# Interface variants of a minibinder against ATP synthase subunit delta

The starting design is a 68-residue helical minibinder that lies with its second and third helices against a largely helical surface of its target, ATP synthase subunit delta from Alphaproteobacteria. Nothing here has been measured: the structures and all effects on binding are computational predictions.

Target sequence: MSKISSNINESAKRYAKALILSSENKDPVIKNFRNDFDKLVTSYQEVEVFREFIMTPLINKNKKKEALIKILIKMNLSQEFINFFKIVANHGKLYLLEKIYNEFKKSLDEKEGITEVTVTTTLPLEKQFEENIVKNIGSKLKKKIRLNKLVDPELIGGIVIKIDSIMIDNSIKTKLLDYNLNERLG

Starting design: GLTLAEMRRRYYRTMGEPEPPVDVEALSEDEKDNMAMDLFAKALVNYLKTGDPELRFLFKMLAKYLKQ

Modelled complex:
């Protein structure tokens, strides 16, 4: 992708790490941050006017910050989480909200030994096949698996498996994944 | 459109709450902006809880007010 997209992802990653560092690595604080962030992003994704409010350049930066703070307070989010978003707002980076969330979740998964496995198929996966993927990948990697299922009817090749940042397509999936799944297939 | 006073009155009527007595016309522009931001946040959050179309209308109007 472009240099601009790479810089945006790096900025989001730095904010996510800053949020985690502000917890002083205390698990109850991190869990509260995760719950607060889940609530915020769910509302953001559900309500178009809220998304427009965050993204618009037409509202004065200080008004946007103050209105956002009022929203977060009324959502009963923790003060420490709200303080983090005051910083993001002061830097003019609220448009990164979803990207910061995604990087925060990735960092927590790494800390907890969780690996995300995304399976994209032409048709919905059968439950038993889904369960076998989770069991076999988790056993091989000695990690907890969070399975993310996507259906793309226009997918050429039938199935795509992504383990964390490694993309596995139909042509190379057996080399990368089969080393860890050869007992399953073999 | 609706004035801030009208949007405020409609909010409290929709929520079934007594409207606190405030002379909206006597507020400074900064005080009006703060009131609008507070009402916007209330309308949004209560819309998330209830799905009430009047609250959706009100936070749209308040968002427009804040853009000026």
């Amino acid at each position: 992708m472009s240099k601009i997209s790479s810089n945006i992802n790096e900025s989001a990653k730095r904010y996510a790490k800053a949020l985690i560092l502000s917890s002083e690595n205390k698990d109850p604080v991190i869990k509260n941050f995760r719950n607060d962030f889940d609530k915020l992003v769910t509302s953001y994704q559900e309500v178009e006017v809220f998304r427009e409010f965050i993204m618009t350049p037409l509202i004065n930066k200080n008004k946007k910050k103050e209105a956002l703070i009022k929203i977060l307070i009324k959502m009963n989010l923790s003060q420490e989480f709200i303080n983090f978003f005051k910083i993001v707002a002061n830097h003019g980076k609220l448009y990164l909200l979803e990207k910061i969330y995604n990087e925060f979740k990735k960092s927590l998964d790494e800390k907890e030994g969780i690996t995300e496995v995304t399976v994209t198929t032409t048709l919905p996966l059968e439950k038993q096949f889904e369960e076998n993927i989770v069991k076999n990948i988790g056993s091989k990697l000695k990690k907890k698996i969070r399975l993310n299922k996507l259906v793309d009817p226009e997918l050429i090749g039938g199935i795509v498996i992504k383990i964390d940042s490694i993309m596995i397509d139909n042509s190379i999936k057996t080399k990368l994944l089969d080393y860890n799944l050869n007992e399953r297939l073999g | 459109g609706l004035t801030l006073a009208e949007m405020r009155r409609r909010y409290y009527r929709t929520m079934g709450e007594p409207e606190p007595p405030v002379d909206v016309e006597a507020l400074s522009e900064d005080e009006k902006d703060n009131m609008a931001m507070d009402l916007f946040a209330k309308a949004l959050v209560n819309y998330l809880k209830t799905g009430d179309p009047e609250l959706r209308f009100l936070f749209k109007m308040l968002a427009k007010y804040l853009k000026q």

Binder helix 2 supplies most of the interface. Its D33, N34, D38 and K42 face a row of target lysines, K63, K70 and K74, and M37 lies along the same target helix. Binder F40, A41 and L44 gather around target I71, with F40 also reaching F53. From helix 3, binder F59 rests on target V47 and V49, and binder K67 meets target I59.

Each variant is compared with the baseline, the best design up to that point, which is initially the starting design.

## The lysine row and the adjoining hydrophobic patch

With D33E, the binder is predicted to grip the target worse. In helix 2, D33 lies against target K63 and forms a salt bridge with it. Glutamate keeps the charge but adds a methylene, which may spoil the spacing, although the variant has no reliable pose to confirm this. D33 is retained.

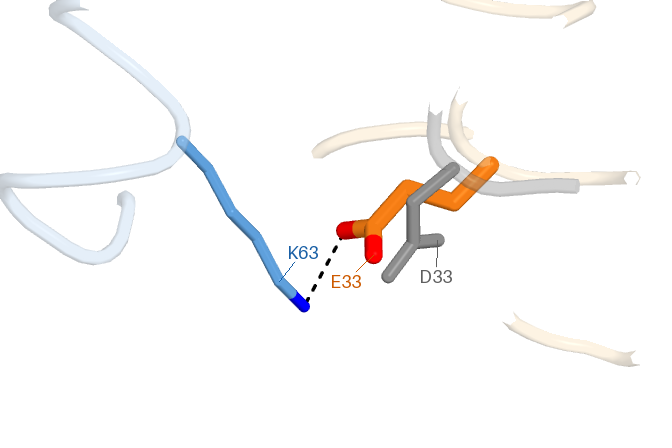
D33E beside target K63, with the old side chain in gray, the new one in orange and target residues in blue. Here and below, any dashes link polar atoms that lie close in one sampled model; some don't hold up in repeat predictions, and the text doesn't count them.

For F59Y, predicted binding suffers. The phenyl ring of binder F59 sits on target V47 and V49, and tyrosine adds a hydroxyl that neither valine side chain can hydrogen-bond. The variant cannot be placed with confidence, so a penalty for burying that group is only an inference. The baseline stands.

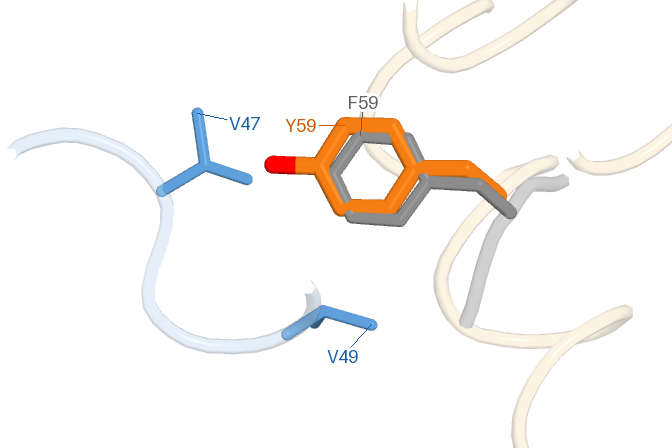
F59Y with target V47 and V49.

D38Y likely makes the design a far looser binder than the baseline. Binder D38 leans on target K70 and pairs with the charge of K74. Tyrosine removes the acid and introduces a large ring, which may not fit beside these lysines. No dependable pose emerges, and the mutation is dropped.

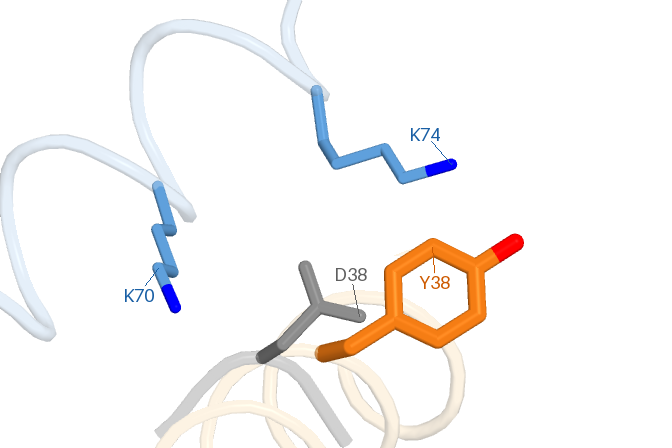
D38Y with target K70 and K74.

The mutation F40K gives a much looser computed hold on the target. Binder F40, in helix 2, contacts target F53 and I71. The position of the lysine is uncertain, but burying a charge among these nonpolar groups would probably be costly. The baseline is unchanged.

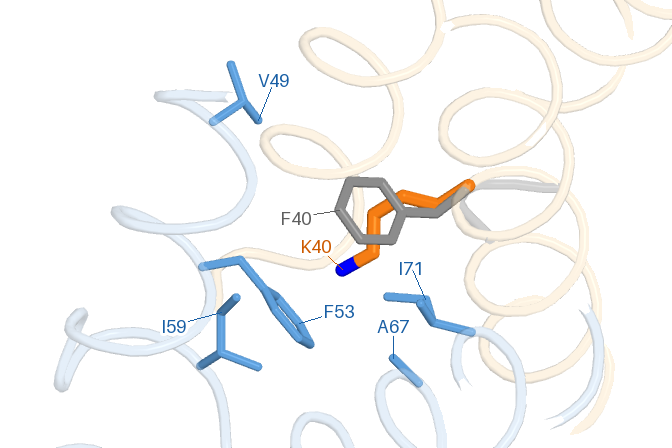
F40K, laid onto the earlier design's pose, with target V49, F53, I59, A67 and I71.

With L48N, the modelled grip is weaker. Binder L48, toward the end of helix 2, covers target S43 and V47. Asparagine is polar and plausibly a poor partner for the valine, though the resulting complex is too uncertain to inspect. Leucine stays.

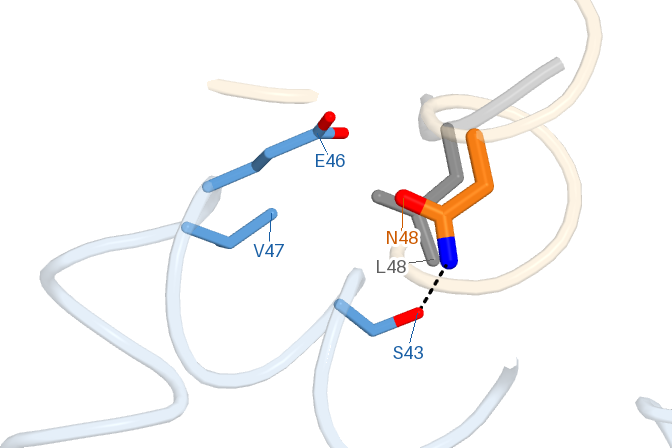
L48N with target S43, E46 and V47.

In the case of M37K, predicted binding is essentially unaffected. Like methionine, the lysine stretches along target K63, E66, A67 and K70, and it adds a salt bridge to E66. Binder K67 also picks up target L58. The new ion pair may be offset by desolvation or by the neighboring target lysines, and M37 is kept.

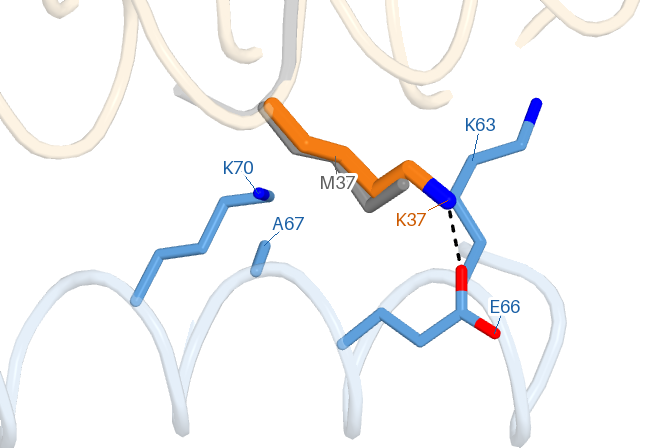
M37K with target K63, E66, A67 and K70.

## Helix 3 and the target loop

A63V likely makes the design a tighter binder than the baseline. Binder A63 only grazes target V49, whereas valine settles against it. Further along helix 3, binder L66 now meets target I59, and binder K67 gains a salt bridge to target E52 and contact with L58. The larger nonpolar side chain appears to fill a gap and seat the helix better. A63V enters the baseline.

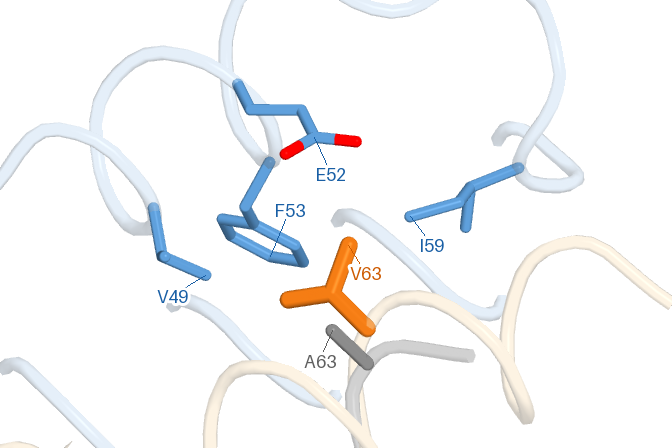
A63V with target V49, E52, F53 and I59.

The mutation K67E leaves the computed hold neither tighter nor looser. Glutamate gives up the salt bridge to target E52, hydrogen-bonds to T56 instead and stays against the target loop at L58 and I59. Elsewhere, binder D38 no longer rests on target K70, nor binder V63 on target V49. The position seems to accept either charge, and K67 remains.

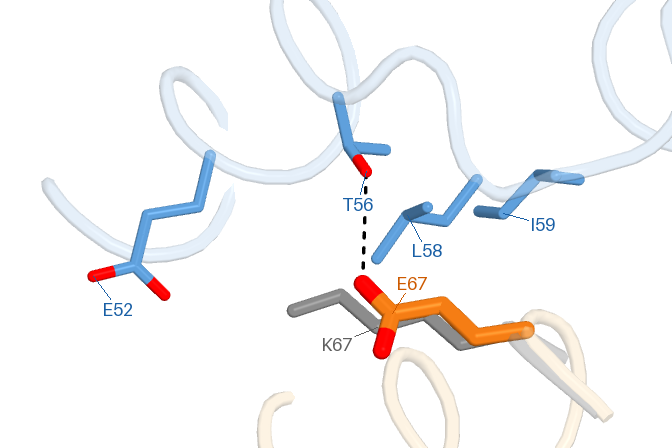
K67E with target E52, T56, L58 and I59.

## The middle of helix 2 and its neighbors

With A41V, the binder is expected to grip the target far worse. Binder A41 nestles among target K70, I71 and K74. The variant yields no trustworthy pose, but a reasonable reading is that the helices approach too closely here to admit a branched side chain. Alanine is retained.

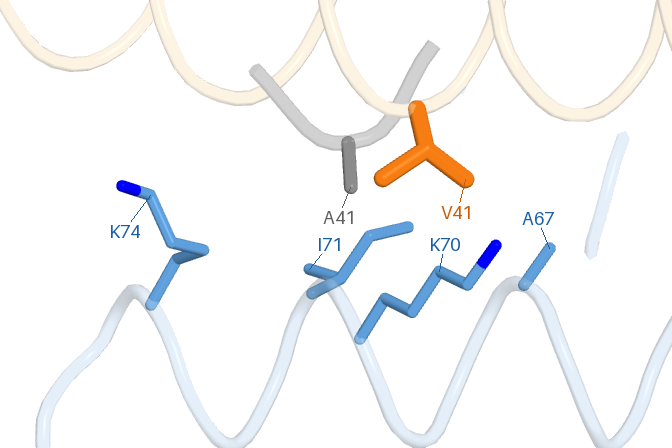
A41V with target A67, K70, I71 and K74.

For K42S, predicted binding improves. Binder K42 lies against target K74, bringing like charges together. Serine keeps the contact and adds a hydrogen bond to K74, so the gain may reflect both that bond and relief of repulsion. K42S joins A63V in the baseline.

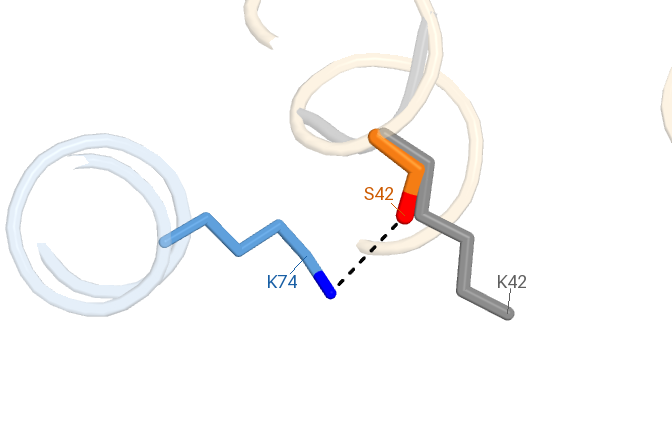
K42S with target K74.

F40M likely makes the design a far tighter binder than the baseline. Methionine keeps the contact with target F53 and exchanges I71 for A67. Around it, binder V45 reaches target M75, binder R56 reaches target V49, and binder F59 reaches target F50. In return, binder D33 ceases to lie against target K63, while target K74 loses its salt bridge with D38 and its contact with A41. A flexible nonpolar chain may let both binder helices settle in a way that the rigid ring prevents. F40M is carried forward.

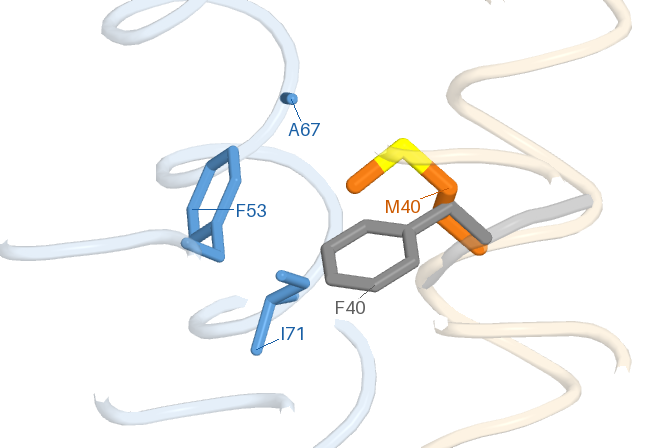
F40M with target F53, A67 and I71.

The mutation V45H leaves the modelled hold about the same. Binder V45 touches target K74 and M75, while histidine stays on K74, hydrogen-bonds to its backbone and lets go of M75. Binder D33 again lies against target K63, and binder K67 pairs with target E52. These gains and losses apparently balance, and V45 is kept.

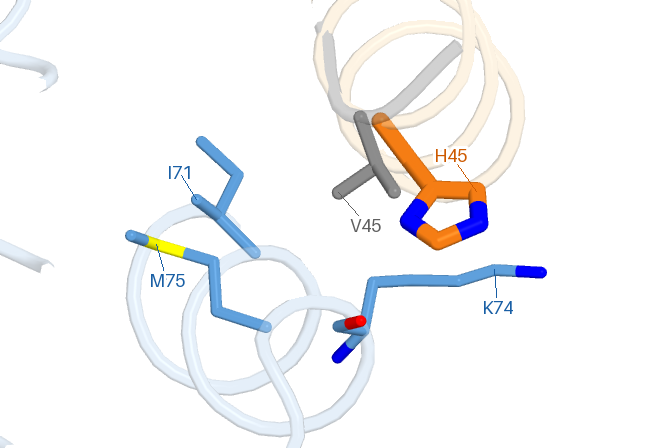
V45H with target I71, K74 and M75.

With M40Y, the predicted grip is far worse. Tyrosine contacts target F53 and I71, as phenylalanine does, and leaves A67. Binder V45 loses target M75 and binder F59 loses target I71, although binder A41 and K67 gain target K74 and I59, respectively. Both aromatic residues fare much worse than methionine, suggesting that a ring fits this site poorly. M40 stays.

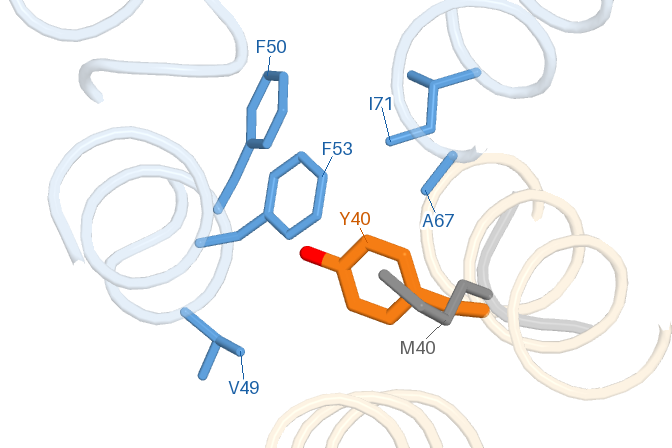
M40Y with target V49, F50, F53, A67 and I71.

As for D38S, computed binding is about unchanged. In this baseline, binder D38 rests on target K70 and forms a salt bridge with it, whereas serine scarcely reaches that lysine. The charge therefore seems dispensable. This points to bulk as the difficulty with D38Y, though that variant is built on a different baseline. D38 is retained.

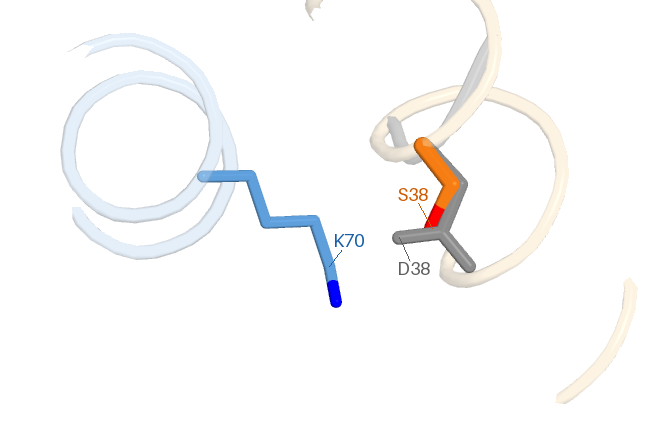
D38S with target K70.

F59W likely makes the design a looser binder than the baseline. From helix 3, tryptophan covers target V49, F50, F53 and I71, as F59 now does, and adds a hydrogen bond to the V49 backbone. However, binder V45, V63 and L66 lose target M75, F53 and I59, respectively. The larger ring may prop the surrounding interface apart, and the mutation is not adopted.

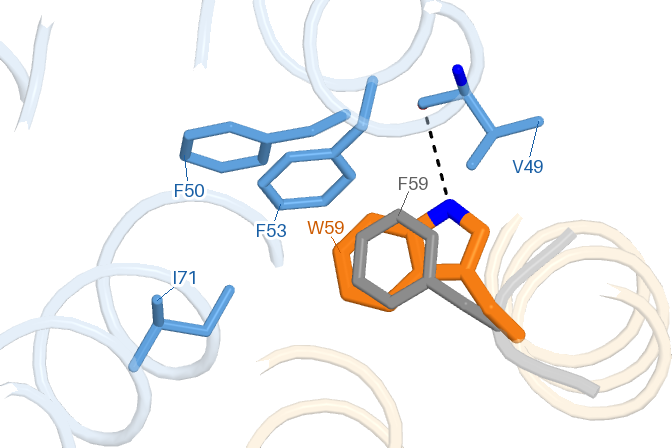
F59W with target V49, F50, F53 and I71.

## The interface as a whole

The best design carries F40M+K42S+A63V. It is predicted to bind far better than the starting design, and its interface is modelled with confidence.

Final design: GLTLAEMRRRYYRTMGEPEPPVDVEALSEDEKDNMAMDLMASALVNYLKTGDPELRFLFKMLVKYLKQ

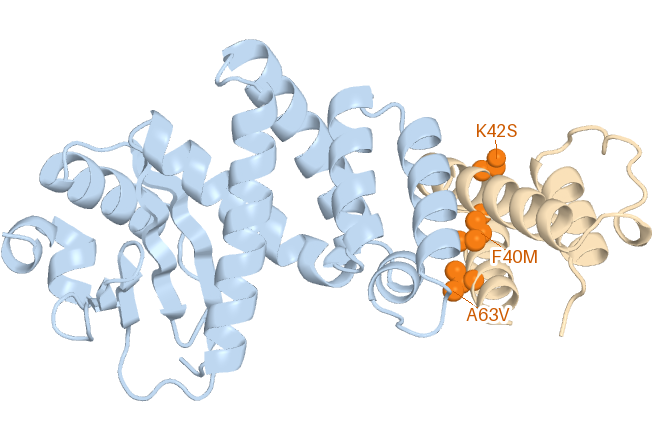
The final complex, with the target in pale blue, the binder in pale orange and the side chains that differ from the start as orange spheres.

The predictions favor a binder that covers the target's hydrophobic patch, around V49, F50, F53 and I71, with nonpolar side chains of closely matched size. On the binder, this means flexible methionine at 40, small alanine at 41, phenylalanine at 59 and valine at 63, with leucine at 48 and the unvaried L44 extending the contact. Facing the target lysines, they favor short acidic or polar residues, namely aspartate at 33 and serine at 42.

Binder positions 37, 38, 45 and 67 each tolerate an alternative, and an added hydrogen bond or salt bridge does not by itself ensure better predicted binding. The choices to avoid are lysine or an aromatic ring at 40, added bulk at 38 or 41, a larger or more polar ring at 59, asparagine at 48, a longer acid at 33 and a positive charge at 42, opposite target K74.